# A minibinder at the surface of a nuclease

The target is a nuclease, or possibly one domain of it: MLENKFKQGLTKELKERFPGCVVVHLDPNEVQGHPDLLVLYGSTWAALEGKRSANAPYRPNQDYYVRQMNEMSFAAFIYPENKEEVLNAMERSFQARGTARLSGRK

The starting design is this minibinder: NPKFRMSPENLRRLKELVARRKAEGVRSRISPEKAKRKAERLLSVLEAQGEEAGNVNAMSLLKIYDRHYGVLVIEEVARRLERQ

The two are predicted to dock like this:
């Protein structure tokens, strides 16, 4: 319950912070641990897994998939306690990766 | 937004990804009807980004959707793009 409310408020904040971004909520799936919030901002993207708190338990394989997606672009766990830090890091990643991705890397 | 046009290079990569995932025996995690709707949504998302940004992000998004939902979604995307 609280995690879904956090994600809904987060979606609004993402659109305010990154005007013109597209926020995609991927449906829950049988493969545990995939981040389910995808933010598209110009030629960049980020994947986020919302947790209700810093102490919320991780589902199996969440670390693995977040690390894998972070190698492709930006990915992170996000919860109320680290939200501003994550959004700031995400903004920095969008600025840096926009130029690099146009070079055809990856 | 104009209809999304996938670059020839990305379309080739998509077809290769579909073929590889089917050869690996990857099963769909969702029904064919749901896969059709997810393919339509993915194409709408790429269209909203515009052709340039959409093509930069295309293979990442296709890999994410394949991992999340299974091969039927990306196969449907390939079929729809070929009809264009």
């Amino acid at each position: 319950m609280l995690e879904n409310k956090f994600k809904q408020g987060l979606t609004k904040e993402l659109k305010e912070r990154f005007p013109g971004c597209v926020v995609v909520h991927l449906d829950p799936n049988e493969v545990q641990g995939h981040p389910d919030l995808l933010v598209l901002y110009g030629s960049t993207w980020a994947a986020l897994e919302g947790k209700r708190s810093a102490n919320a338990p991780y589902r199996p394989n969440q670390d693995y998939y977040v690390r894998q997606m972070n190698e492709m672009s930006f990915a992170a766990f996000i919860y109320p306690e680290n939200k501003e830090e994550v959004l700031n890091a995400m903004e920095r990643s969008f600025q840096a990766r926009g130029t690099a991705r146009l070079s055809g890397r990856k | 937004n104009p209809k999304f046009r996938m670059s020839p290079e990305n379309l080739r990569r998509l077809k290769e990804l579909v073929a590889r995932r089917k050869a690996e025996g990857v099963r769909s995690r969702i029904s064919p009807e749901k896969a059709k709707r997810k393919a339509e949504r993915l194409l709408s998302v790429l269209e909203a980004q515009g052709e340039e940004a959409g093509n930069v992000n295309a293979m990442s998004l296709l890999k994410i959707y394949d991992r999340h939902y299974g091969v039927l979604v990306i196969e449907e995307v390939a079929r729809r793009l070929e009809r264009q």

All structures and binding outcomes here are computational predictions, and none has been measured.

## Helix 3 and the target's strands and loops

The first trial is His68Thr, in the binder's helix 3, where histidine rests against the target's Leu26, Asn29 and His34. The modelled interaction stays about the same, and the starting design remains the current lead. Threonine reaches only His34, and the salt bridge from binder Lys34 to target Asp27 disappears, while binder Ser60 gains a hydrogen bond to target Trp45. The histidine ring seems dispensable here.

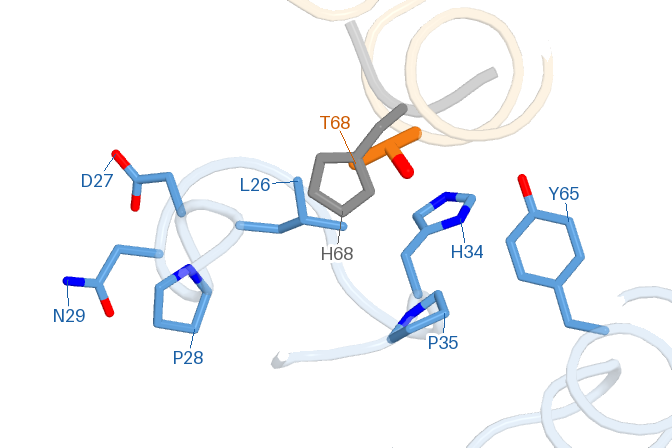
His68Thr near target Leu26, Asn29 and His34, with the old side chain in gray, the new one in orange and target residues in blue. Each close-up shows one of several predicted models, with close polar atoms joined by dashes; only those that persist from model to model count as bonds in the text.

Val56Ser replaces a helix 3 valine that lies against the target's Ser43 and Arg101. The modelled interface improves, and this variant becomes the current lead. Serine keeps the Ser43 contact, and binder Ser60 forms a hydrogen bond to target Trp45. A small hydroxyl group probably suits these polar loop residues better than a branched hydrocarbon does.

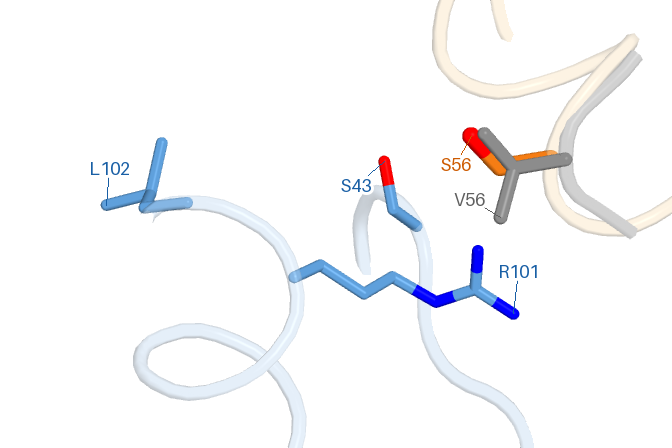
Val56Ser beside target Ser43, Arg101 and Leu102.

Binder Tyr69 lies against the target's Leu26 and Asp27 and hydrogen-bonds to the Asp27 backbone. With Tyr69Ile, the modelled interaction gets weaker. Isoleucine only grazes target Glu30 and Val31, and the binder's Lys34 loses its salt bridge. This loop appears to want tyrosine's combination of a broad ring and a polar tip.

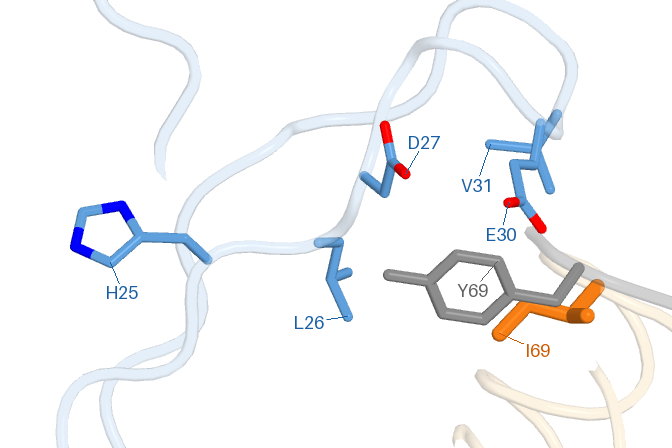
Tyr69Ile near target Leu26, Asp27, Glu30 and Val31.

Ser60Gly removes the helix 3 side chain that touches and hydrogen-bonds to target Trp45. The modelled interface deteriorates. Glycine hardly reaches the tryptophan, although binder Asn57 and Leu61 now contact it. The missing hydrogen bond is a likely cost, as is glycine's tendency to destabilize helices.

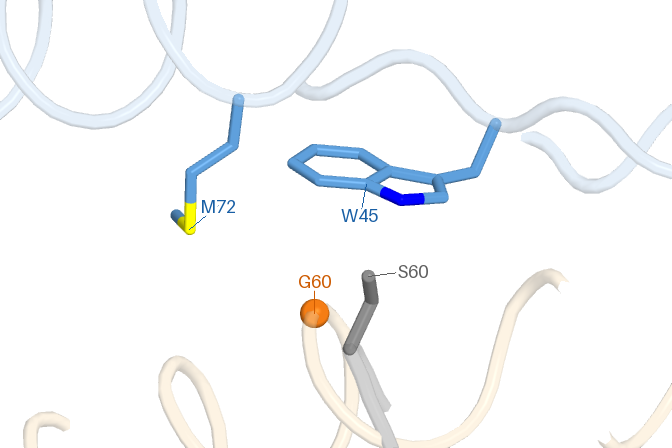
Ser60Gly with target Trp45 and Met72.

One helical turn away, Asn57Thr alters a binder residue that hydrogen-bonds to the backbone of target Gly42 and leans on Ser43. The result is a weaker modelled interaction. Threonine keeps the Ser43 contact but loses the bond, suggesting that polarity alone is insufficient without the reach and geometry of asparagine's amide.

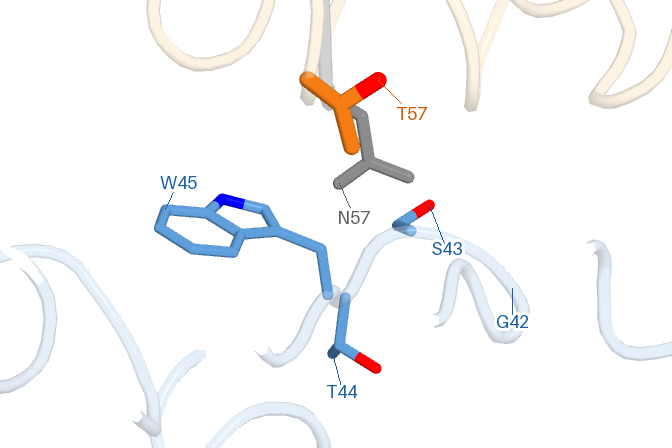
Asn57Thr beside target Gly42, Ser43, Thr44 and Trp45.

Ile64Val shortens a helix 3 side chain nestled among the target's Leu38, Trp45 and Met69. The modelled interface deteriorates sharply. Valine still meets Trp45 and Met69 but no longer Leu38. Binder Ser60 also loses its hydrogen bond and Lys34 its salt bridge. Filling this hydrophobic patch probably helps seat the whole helix, so even one carbon can matter.

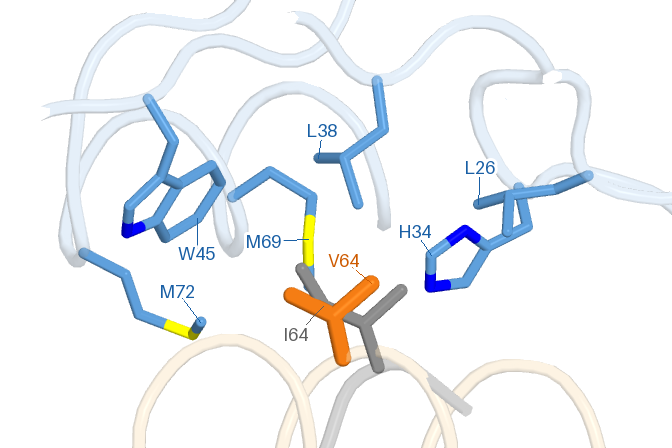
Ile64Val among target Leu38, Trp45 and Met69.

Asn57Trp puts a large aromatic group in place of the binder amide that bonds to the target's Gly42 backbone and touches Ser43. The modelled interaction gets much weaker. The prediction cannot place this binder reliably, so its contacts are unknown. Tryptophan may be too bulky to sit against this loop and reproduce asparagine's hydrogen bond.

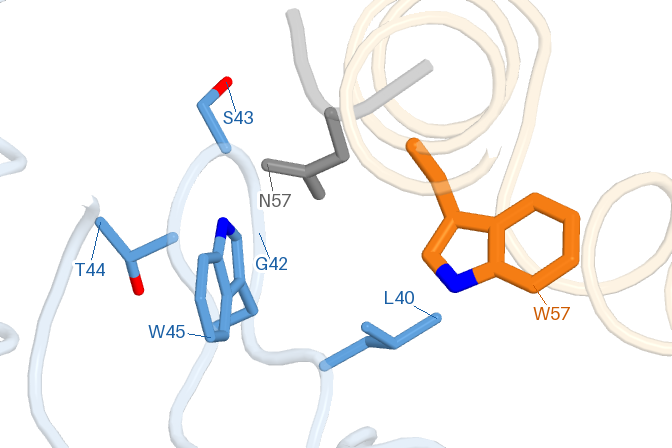
Asn57Trp, laid onto the earlier design's pose, near target Leu40, Gly42, Ser43 and Trp45.

Ile64Thr returns to the binder isoleucine that contacts target Leu38, Trp45 and Met69. A large deterioration of the modelled interface follows, with no trustworthy binding pose. Threonine is as short as valine and would bring a hydroxyl into nonpolar surroundings. Both replacements point to a need for isoleucine's full hydrophobic volume.

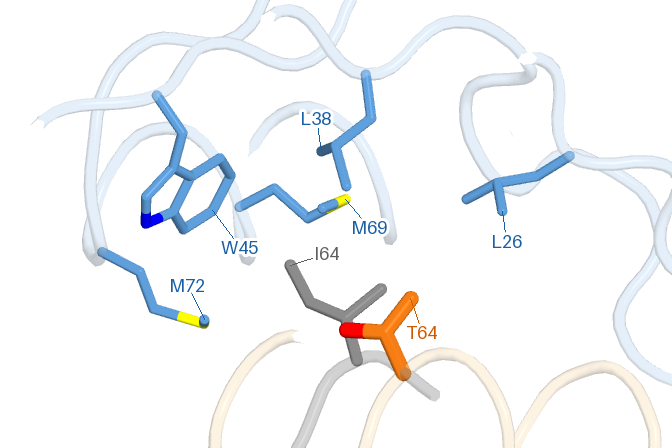
Ile64Thr with target Leu26, Leu38, Trp45 and Met69.

## Helix 2 and the region around the target's His34

In the binder's helix 2, Gln49 rests on target Leu40. Gln49Tyr makes the modelled interaction far weaker. Yet tyrosine keeps Leu40, adds Gly42, Ser43 and Thr44, and hydrogen-bonds to the Thr44 backbone. Further along helix 2, binder Val45 leaves target Val24 and Lys34 loses its salt bridge to Asp27. The ring may gain its local contacts by shifting the helix, which is a reason to inspect the whole interface after any replacement.

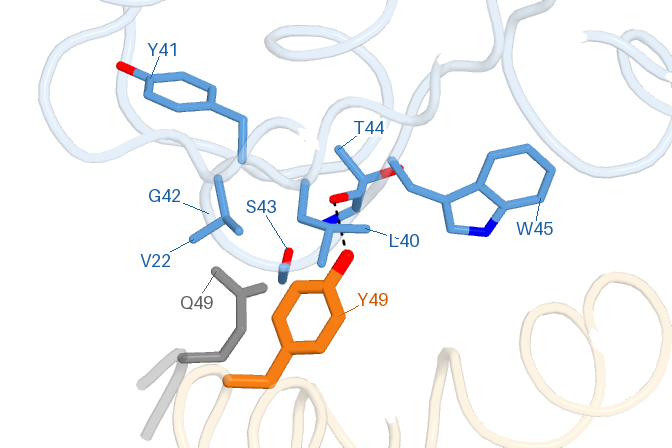
Gln49Tyr near target Leu40, Gly42, Ser43 and Thr44.

In the current lead, binder His68 touches target Leu26 and hydrogen-bonds to His34 and the Asp27 backbone. His68Trp causes the modelled interface to deteriorate greatly. Tryptophan spreads across the target's Leu26, His34, Pro35, Tyr65 and Met69 without those bonds, while binder Tyr69 leaves Leu26 and Lys34 loses its salt bridge. Since the smaller threonine is tolerated, excess bulk is a likelier explanation than the loss of histidine itself.

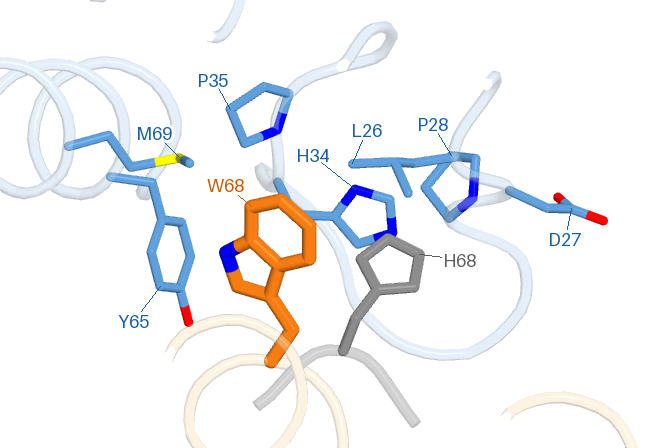
His68Trp among target Leu26, Asp27, His34, Pro35, Tyr65 and Met69.

Arg41Lys changes a helix 2 residue that has no consistent contact with the target. The modelled interaction is essentially unchanged, and the current lead is kept. Lysine makes no lasting contact either, and it preserves the positive charge, so the target probably senses little difference.

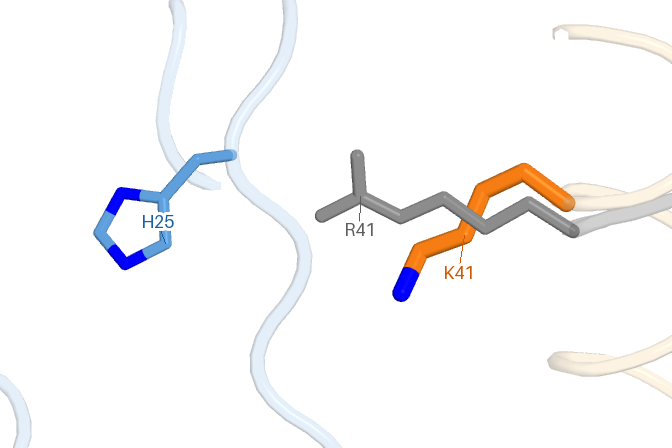
Arg41Lys with target His25.

Arg67Gln, in helix 3, replaces an arginine that hydrogen-bonds to target Gln68. The modelled interaction gets stronger, and the current lead now carries Val56Ser+Arg67Gln. Glutamine keeps that bond, adds one to target His34 and lies against target Tyr65. Its shorter, neutral side chain can both donate and accept hydrogen bonds, which plausibly suits these polar partners.

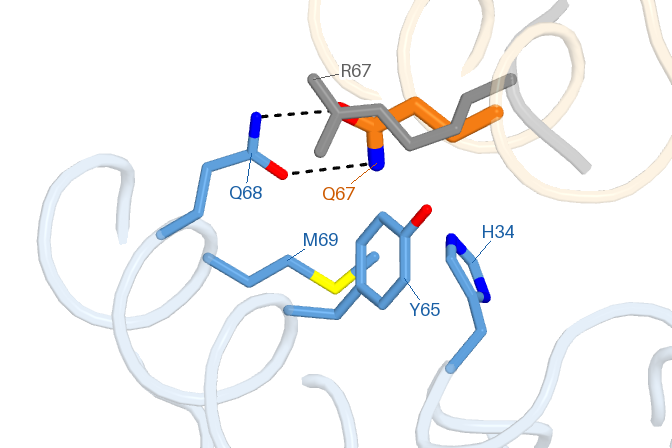
Arg67Gln beside target His34, Tyr65, Gln68 and Met69.

Binder Lys63, a turn earlier in helix 3, only brushes target Met72. After Lys63Trp, the modelled interface deteriorates. Tryptophan settles against the target's Gln68, Met69 and Met72, but binder Gln67 loses its hydrogen bonds to His34 and Gln68. The added nonpolar contact apparently does not repay the disruption next door.

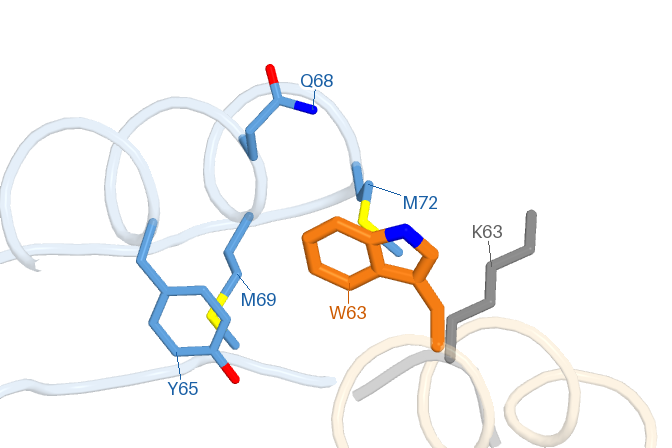
Lys63Trp near target Tyr65, Gln68, Met69 and Met72.

## The binder's loop and the contact face of helix 3

Arg29Lys changes a binder loop residue that leans on target Val31. The modelled interaction weakens. Lysine gives up Val31 and makes only a glancing contact with target Glu30. Because the charge is preserved, arginine's longer reach and flat guanidinium group are probably what count here.

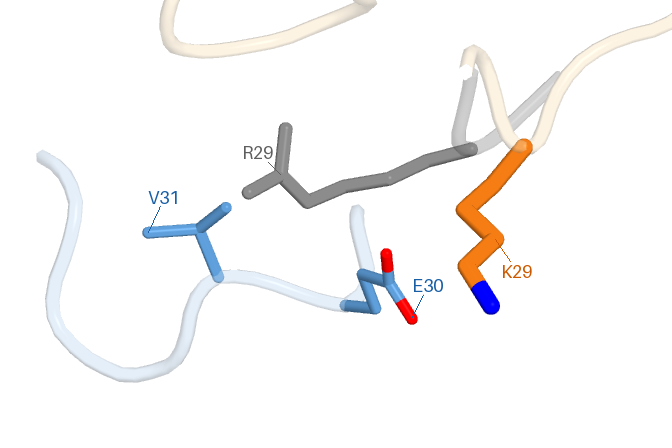
Arg29Lys beside target Glu30 and Val31.

Ser56Arg lengthens the binder side chain that sits against target Ser43. This gives a poorer modelled interface. Arginine scarcely meets Ser43, binder Asn57 loses its bond to the target's Gly42 backbone, and the helix 2 contacts rearrange. Size and repulsion from nearby target Arg101 may both contribute. Together with the valine result, this suggests a preference for a small, neutral, polar residue.

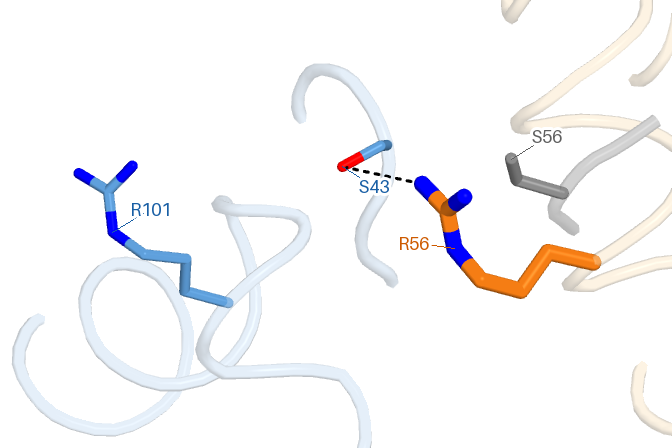
Ser56Arg with target Ser43 and Arg101.

Ser60Phe exchanges the binder serine that touches and hydrogen-bonds to target Trp45 for an aromatic ring. The modelled interaction gets weaker. Phenylalanine contacts the target's Leu38, Leu40 and Trp45 but cannot make the bond. Binder Ile64 loses Trp45, and Gln67 loses the target's Tyr65 and Gln68. With glycine also unfavorable, serine seems to supply a useful hydroxyl while leaving room for Ile64.

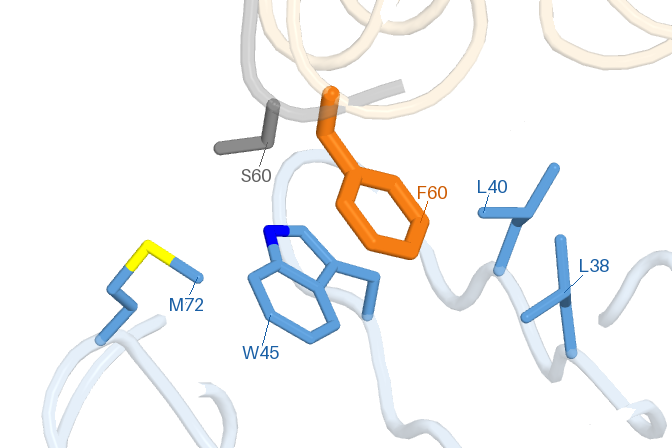
Ser60Phe among target Leu38, Leu40, Trp45 and Met72.

Tyr69Asn replaces the binder ring that covers target Leu26, Asp27 and Glu30 and bonds to the Asp27 backbone. The modelled interface deteriorates severely. Asparagine makes just a hydrogen bond to Glu30, while binder Lys38 loses its salt bridge to Asp27 and His68 its bond to target His34. Neither this small polar residue nor the nonpolar isoleucine appears able to do tyrosine's combined job.

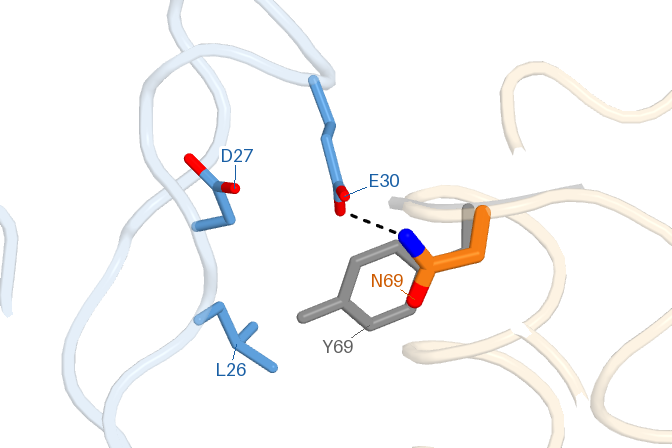
Tyr69Asn near target Leu26, Asp27 and Glu30.

Ile30Ala trims a binder loop residue that has only marginal contact with target Glu30. The modelled interaction strengthens, and the replacement joins the current lead. Alanine has no persistent target contact, although distant binder Ala53 regains its contact with target Gly42. These contacts do not really explain the gain, which may come from how the loop settles.

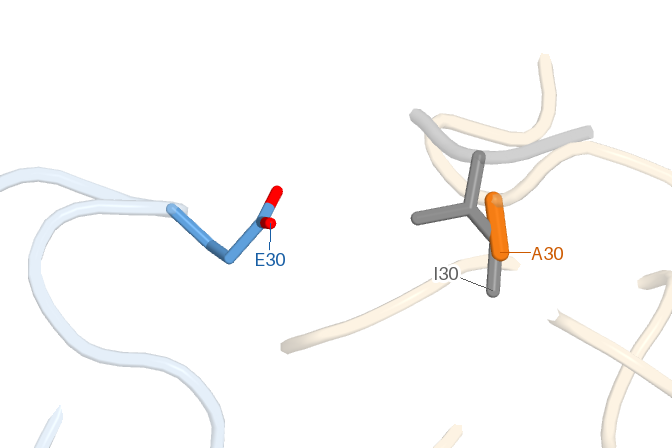
Ile30Ala beside target Glu30.

Gln67Glu puts a negative charge on the binder side chain that hydrogen-bonds to target His34 and Gln68 and rests on target Tyr65. The modelled interaction gets weaker. Glutamate touches His34 and Tyr65 and bonds to Tyr65, but the bonds to His34 and Gln68 are gone. Its carboxylate normally only accepts hydrogen bonds, whereas arginine's side chain only donates them, so this site may favor a neutral amide that does both.

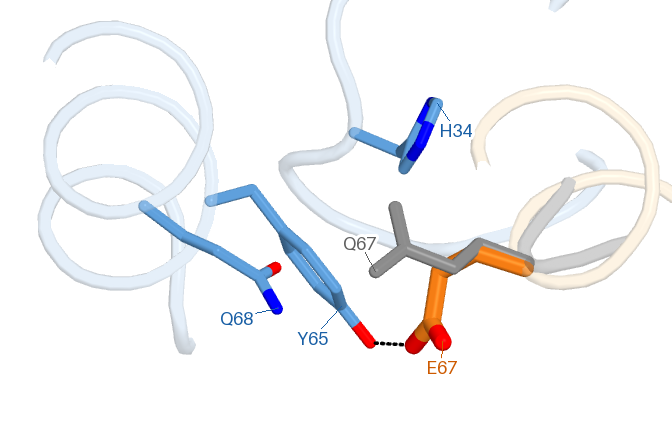
Gln67Glu with target His34, Tyr65 and Gln68.

## The whole interface

The best design overall carries Ile30Ala+Val56Ser+Arg67Gln. Its modelled interaction is much stronger than that of the starting design, and its interface is predicted with confidence. In this complex, binder Ser56 also hydrogen-bonds to target Arg101.

Its sequence is: NPKFRMSPENLRRLKELVARRKAEGVRSRASPEKAKRKAERLLSVLEAQGEEAGNSNAMSLLKIYDQHYGVLVIEEVARRLERQ

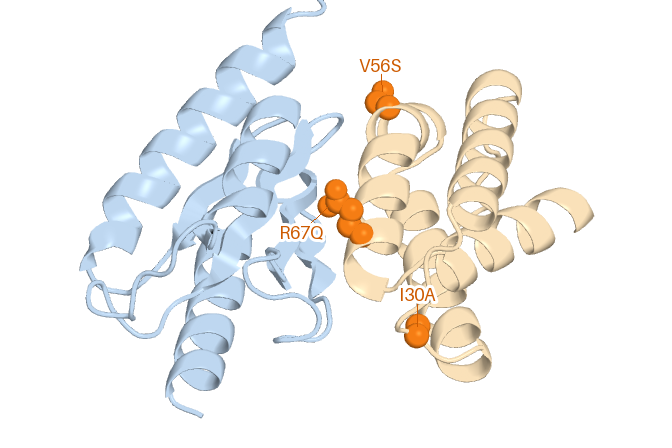
The final complex, with the target in pale blue, the binder in pale orange and the side chains that differ from the start as orange spheres.

## What this target wants from a binder

The predictions favor a hydrophobic core contact surrounded by well-fitted polar groups, mostly on helix 3. Binder position 64 needs isoleucine's nonpolar volume against the target's Leu38, Trp45 and Met69. Position 69 favors tyrosine, with its ring on target Leu26 and Asp27 and a hydrogen bond to the Asp27 backbone. Binder Lys34 and Lys38 form salt bridges to the same aspartate, though neither is tested directly.

Around these anchors, the models prefer compact, neutral hydrogen-bonding side chains on the binder: Ser56 beside target Ser43 and Arg101, Asn57 at the Gly42 backbone, Ser60 at Trp45, and Gln67 between His34 and Gln68. Binder position 68 accepts histidine or threonine, and position 41 arginine or lysine. In the binder's loop, arginine is favored over lysine at 29 and alanine over isoleucine at 30.

The predictions argue against shrinking binder Ile64 or Tyr69, removing the Ser60 side chain, or placing arginine at 56 or glutamate at 67. They also disfavor the large aromatic residues tried at 49, 57, 60, 63 and 68. Wherever those rings can be placed, they gain contacts of their own while their neighbors lose others, and the modelled interface is poorer overall.